# Redesigning a minibinder for bacterial single-stranded DNA-binding protein

The target is a bacterial single-stranded DNA-binding protein: MYGEATFSIIGNVGQIRQAGSTLKVSLCANYSRKDNRGNWADDPHWNTVTVFHEPTQKFIREYVRKGDMVRVTGVMREGRYDKDGETVFTHDLISLRFSRLGPKREDSEAEPQPPAPAGDDLDDKIPF

The starting minibinder: SPPPTPEEIEEEMMRRMAEAVLRVPDAFRREGSEGSKEERDRAISRAQTEYYEEMERRKAAAQ

Structure prediction before any mutation:
């Protein structure tokens, strides 16, 4: 085996956004830990995964809401495309397995969130 | 040799799916104006669907 670039994220769903024929799903992995006083401190880290698989997209639209905890595993792939005569490079986190673990604890039940508007693609920067 | 377990089937099929996804050509190959970004995206989706369906067939056959 020559090379492998994989990821595994357990995190809370942020935005679910249609991007052409794909869904882009932002995920917050919070690396919470106790500080020197014994208090819990948040350490949120956001990543966006891309879901190409049509049946998985349908599952997400029907059952996955902002705040839900999910596990996503997949592969990392560098991509590129032309935009107005320039080559743009991307780093894709391609979902291969997408599992809903449950709602955010406490009061995380939220109404379904519509996909983010198309147009401004923020693959290298997550809008929050 | 004994037949694979459902877990072994899933692990092998996920490995093959990952390879197939990574081997889909970039949308920027311009040798004949084939392979747009949208075509690449659909090819990835199709590859995943094929491997998921094959995985389920193999798991069912192992029961």
């Amino acid at each position: 085996m020559y090379g492998e670039a994989t990821f595994s994220i357990i995190g809370n769903v942020g935005q679910i956004r249609q991007a052409g024929s794909t869904l882009k799903v932002s995920l917050c992995a919070n690396y919470s830990r106790k500080d020197n006083r014994g208090n819990w401190a948040d350490d949120p880290h956001w990543n966006t995964v891309t879901v190409f698989h049509e049946p998985t997209q349908k599952f997400i639209r029907e059952y996955v809401r902002k705040g839900d905890m999910v596990r996503v595993t997949g592969v990392m792939r560098e991509g590129r495309y032309d935009k107005d005569g320039e080559t743009v490079f991307t780093h894709d986190l391609i979902s291969l397995r997408f599992s809903r673990l449950g709602p955010k604890r406490e009061d995380s039940e939220a109404e379904p969130q519509p996909p983010a508007p198309a147009g401004d693609d923020l693959d290298d920067k997550i809008p929050f | 040799s004994p037949p694979p377990t459902p877990e072994e089937i899933e692990e092998e099929m996920m490995r093959r799916m990952a390879e197939a996804v990574l081997r889909v050509p970039d949308a920027f190959r311009r040798e004949g104006s084939e392979g747009s970004k949208e075509e690449r995206d659909r090819a990835i989706s199709r590859a995943q669907t094929e491997y998921y369906e094959e995985m389920e067939r193999r798991k069912a056959a192992a029961q």

Every structure and outcome here is a computed prediction, and none has been checked in the lab.

## A18G and S45Y

What happens when A18G is paired with S45Y? The mutant scores far below the starting design. Binder Ser45 lies against the target's Phe52 and hydrogen-bonds to its backbone, whereas tyrosine only grazes Phe52 and Glu54. Gly18, like alanine, just brushes the target's Val75 and Leu96. The ring may be too bulky for serine's spot, though the pairing prevents firm blame.

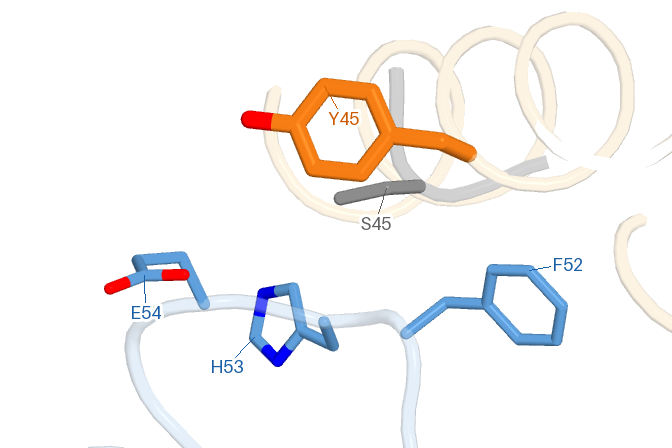
S45Y beside the target's Phe52, His53 and Glu54, with the old side chain gray, the new one orange and target residues blue. Only one of the repeated predictions is pictured each time, with dashes for its possible hydrogen bonds; the text counts only contacts that most of the models share.

## A18P and I44P

How do two prolines, A18P and I44P, fare? They rank far worse, with no reliable placement on the target. Each falls in a binder helix, where proline breaks backbone hydrogen bonding, and Ile44 normally rests on the target's Phe52. Distorted helices are a likely cause.

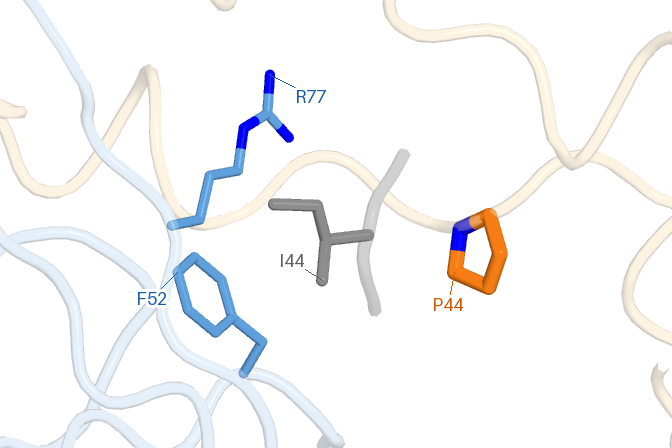
I44P overlaid on the earlier pose, near the target's Phe52 and Arg77.

## F28Y and E38T

What do F28Y and E38T do together? The ranking hardly moves. Binder loop residue Phe28 leans on the target's Arg80, Tyr81 and Asp82, while tyrosine finds no lasting partner. Thr38, in the second helix, loses glutamate's hydrogen bond to the target's Ser21. These contacts appear dispensable.

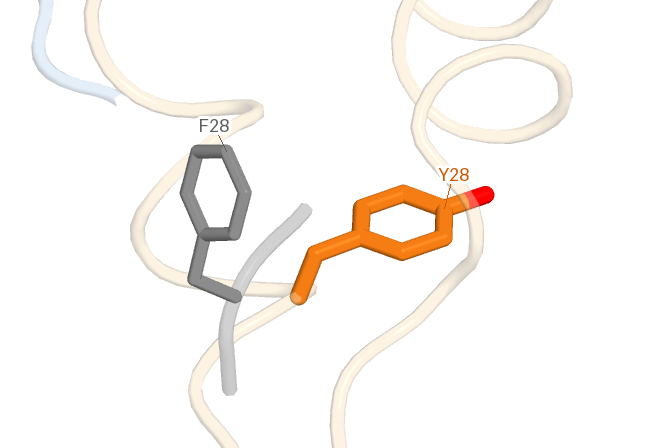
F28Y, with the old binder overlaid on the new pose and no target residue near enough to draw.

## P25L

Where does P25L land? It scores above the starting design and becomes the incumbent. Pro25, in the binder's first helix, only skims the target's Arg77, but leucine settles against it, plausibly along the side chain's hydrocarbon stretch. The pose shifts: binder Val21 and Val24 lose their backbone hydrogen bonds to Arg77, and binder Arg40 reaches the target's Phe128. Better packing or a more regular helix could explain the gain.

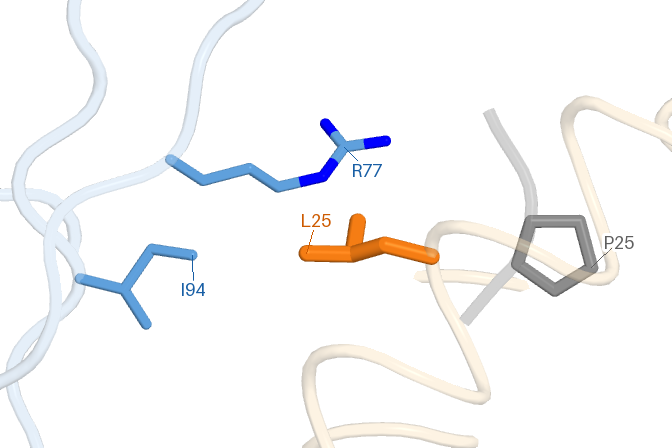
P25L with the target's Arg77 and Ile94.

## E10Q and A18I

What about E10Q with A18I? This mutant ranks far worse than the incumbent, and its pose is uncertain. Glutamine cannot keep binder Glu10's salt bridge to the target's Arg97, and branched isoleucine may crowd the target's Val75 and Leu96. Either could be responsible.

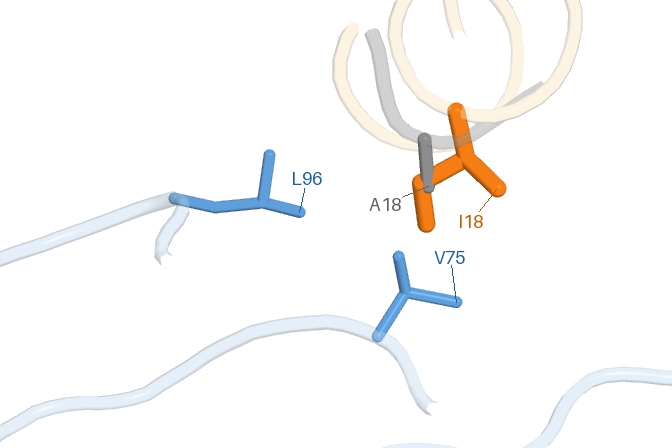
A18I next to the target's Val75 and Leu96.

## E19R

Does the charge reversal E19R matter? It scores level with the incumbent. Neither side chain at this first-helix position holds a contact with the target, which probably explains the indifference.

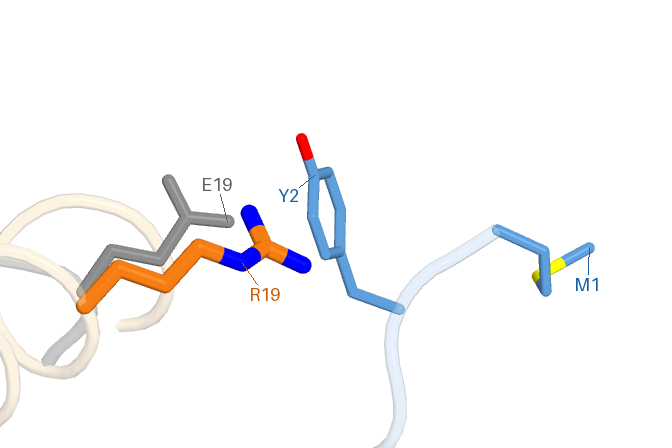
E19R with the target's Met1 and Tyr2.

## R15Y and K37Q

What follows when R15Y and K37Q remove two positive charges? The mutant scores below the incumbent. Binder Tyr15 grazes the target's Glu4, just as arginine does. Gln37 drops lysine's light contact with Asp123 and Phe128 in the target's tail, and binder Arg40 also leaves Phe128. Weaker attraction to acidic target residues is a plausible cause at either site.

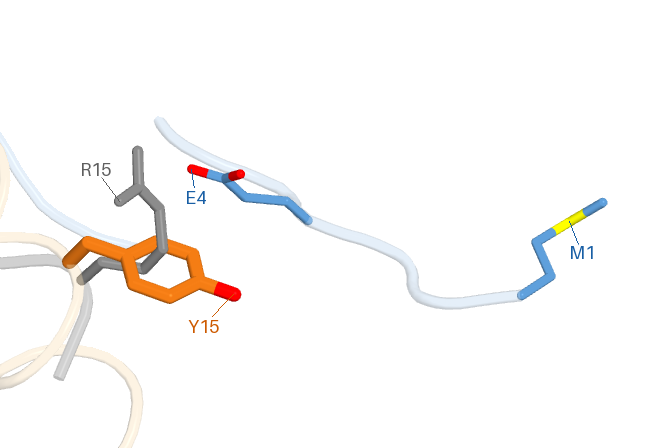
R15Y near the target's Met1 and Glu4.

## Q48M

How does Q48M compare? It ranks about even. In the second helix, methionine keeps glutamine's contact with the target's His53 and also reaches Leu96, but binder Ser45 slips off His53. The incumbent stays.

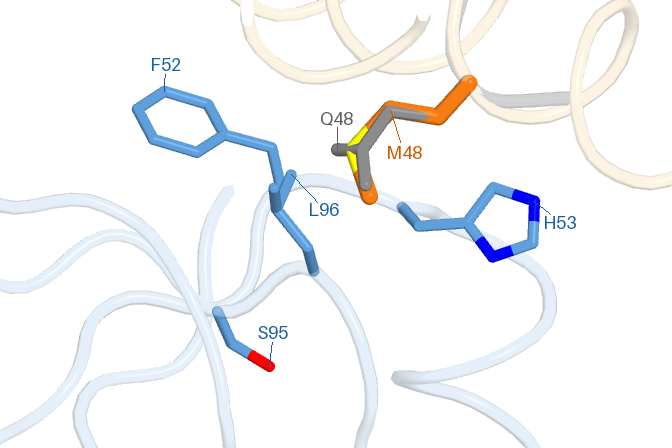
Q48M among the target's Phe52, His53, Ser95 and Leu96.

## L25E and D41N

What is the effect of L25E plus D41N? The pair ranks worse. Binder Glu25 stays against the target's Arg77 and adds a salt bridge. Binder Asn41 keeps aspartate's contact with the target's Phe52 and hydrogen-bonds to Ser21, but lets go of Thr22. The new polar bonds may not repay the cost of shedding water, although the two substitutions cannot be separated.

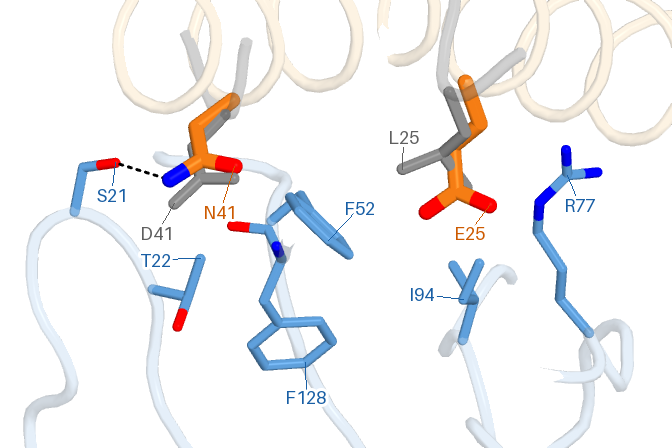
L25E and D41N with the target's Ser21, Thr22, Phe52, Arg77, Ile94 and Phe128.

## E19D

Does shortening a side chain with E19D register? The mutant scores much like the incumbent and is set aside. Aspartate, like glutamate and arginine, finds no regular target partner, so binder position 19 seems permissive.

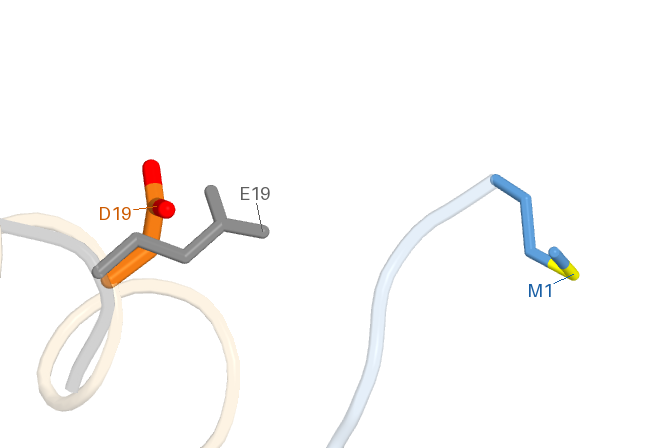
E19D near the target's Met1.

## A18G and E38K

How does A18G fare alongside E38K? The mutant ranks better and takes over as incumbent, carrying P25L with it. The light contacts are unchanged: binder position 18 with the target's Val75 and Leu96, and position 38 with Ser21. Binder Met14 now rests on Leu96, while binder Asp41 leaves the target's Thr22.

Glycine may let the first helix sit closer, and lysine may suit the target's acidic tail, but neither is tested alone. Since Gly18 is tolerated here, S45Y becomes the likelier culprit in the first mutant.

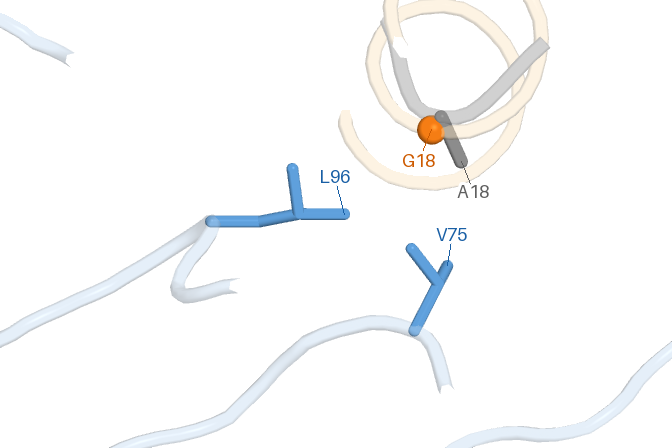
A18G beside the target's Val75 and Leu96.

## Q48M on the new incumbent

What does Q48M do in this background? Again it ranks about the same. Binder Gln48 now hydrogen-bonds to the backbone of the target's Ser95. Methionine gives up that bond, keeps the His53 contact and adds Leu96, apparently an even trade.

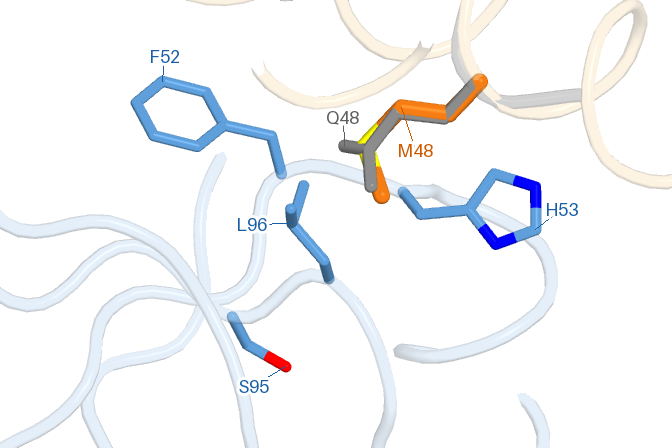
Q48M with the target's Phe52, His53, Ser95 and Leu96.

## R40E

What comes of reversing a second-helix charge with R40E? The mutant falls far below the incumbent, with no dependable pose. Binder Arg40 hydrogen-bonds to the backbone of the target's Pro127 and lies against Phe128. Glutamate cannot donate that bond, and it may be repelled by the aspartate-rich tail and its terminal carboxylate.

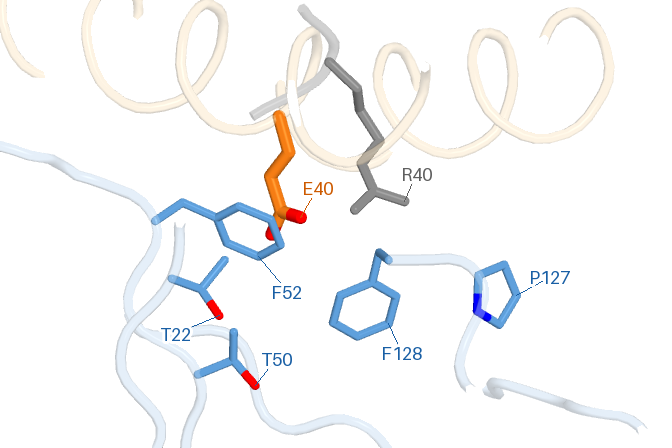
R40E overlaid on the earlier pose, near the target's Phe52, Pro127 and Phe128.

## R40Y and Q48L

And R40Y combined with Q48L? The two score on a par with the incumbent, which stays. Binder Tyr40 has no persistent target contact, and Leu48 keeps the target's His53 but loses the Ser95 bond. Elsewhere, binder Val21 meets the target's Ile94, while binder Leu25 gains Phe52 and a backbone hydrogen bond to Arg77, perhaps compensating. Arg40 is thus replaceable here, suggesting that glutamate's charge was the problem in R40E.

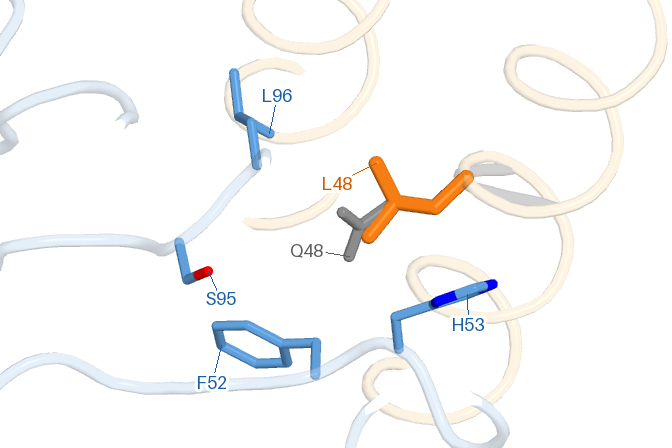
Q48L among the target's Phe52, His53, Ser95 and Leu96.

## R42K

Does the conservative R42K make a difference? Its rank is essentially unchanged. Arg42, in the binder's second helix, has no stable target contact, and lysine only brushes the target's Glu54. Binder Met14 picks up the target's Arg97, to no evident benefit.

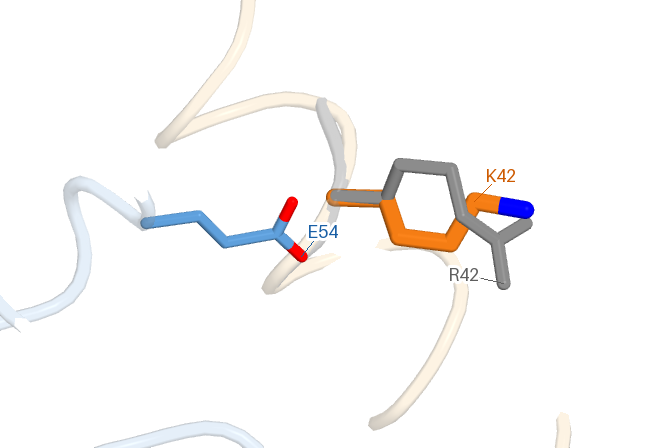
R42K near the target's Glu54.

## E7A and E34K

What do E7A and E34K bring? The mutant scores neither above nor below the incumbent to any real degree. These binder positions, one in each helix, stay clear of the target throughout, and binder Gln48 loses its bond to the target's Ser95. Extra positive charge is apparently not enough in itself.

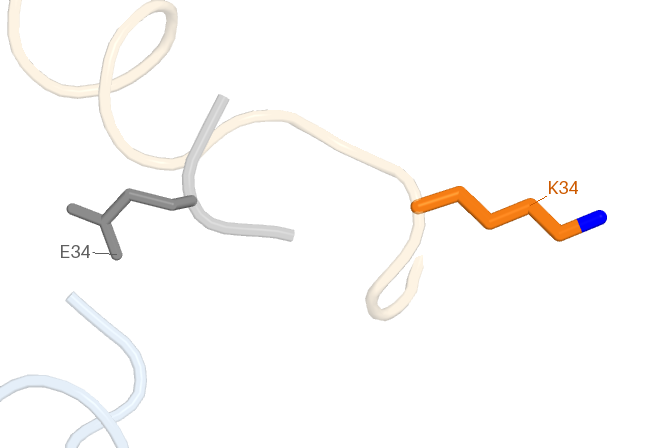
E34K, with the old binder overlaid on the new pose and no target residue near enough to draw.

## What the target wants

The best design carries A18G, P25L and E38K, and ranks far better than the start, with a confidently predicted interface: SPPPTPEEIEEEMMRRMGEAVLRVLDAFRREGSEGSKKERDRAISRAQTEYYEEMERRKAAAQ

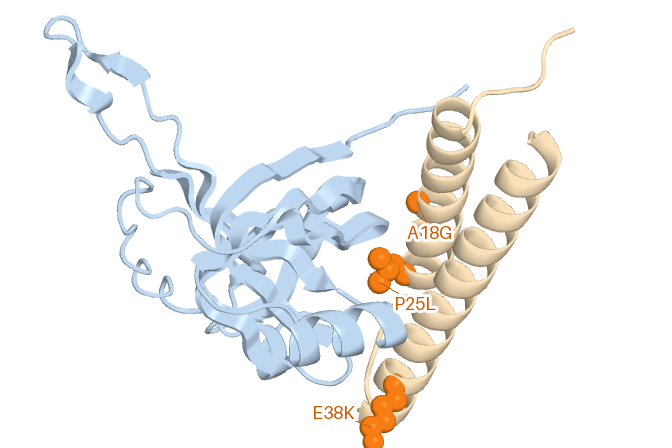
The final complex, with the target pale blue, the binder pale orange and side chains that differ from the start as orange spheres.

On the binder's first helix, the predictions favor hydrophobic side chains. Met14 and Met17 cover the target's Leu96, Leu22 meets Val75 and Arg77, and Leu25 lies on Arg77 and Phe128. Only Leu25 has the support of a single substitution. Position 18 seems best kept small, and Glu10 supplies a salt bridge to the target's Arg97.

The second helix grips the target's Phe52 with Asp41 and Ile44, and His53 with Ser45, Gln48, Thr49 and Tyr52. The last of these also hydrogen-bonds to the target's Leu96 backbone. A small polar residue looks preferable at 45, while 48 accepts glutamine, methionine or leucine. Binder Lys37 and Arg40 hydrogen-bond to the backbone of the target's tail, and the predictions favor keeping this region positive, Lys38 included, though a neutral residue can serve at 40.

The clearest thing to avoid is glutamate at 40. Prolines at 18 and 44, bulk at 18 or 45, and the loss of Glu10 are also suspect, although each was tested only in a pair. Changes at binder positions 7, 19, 34 and 42 make little predicted difference.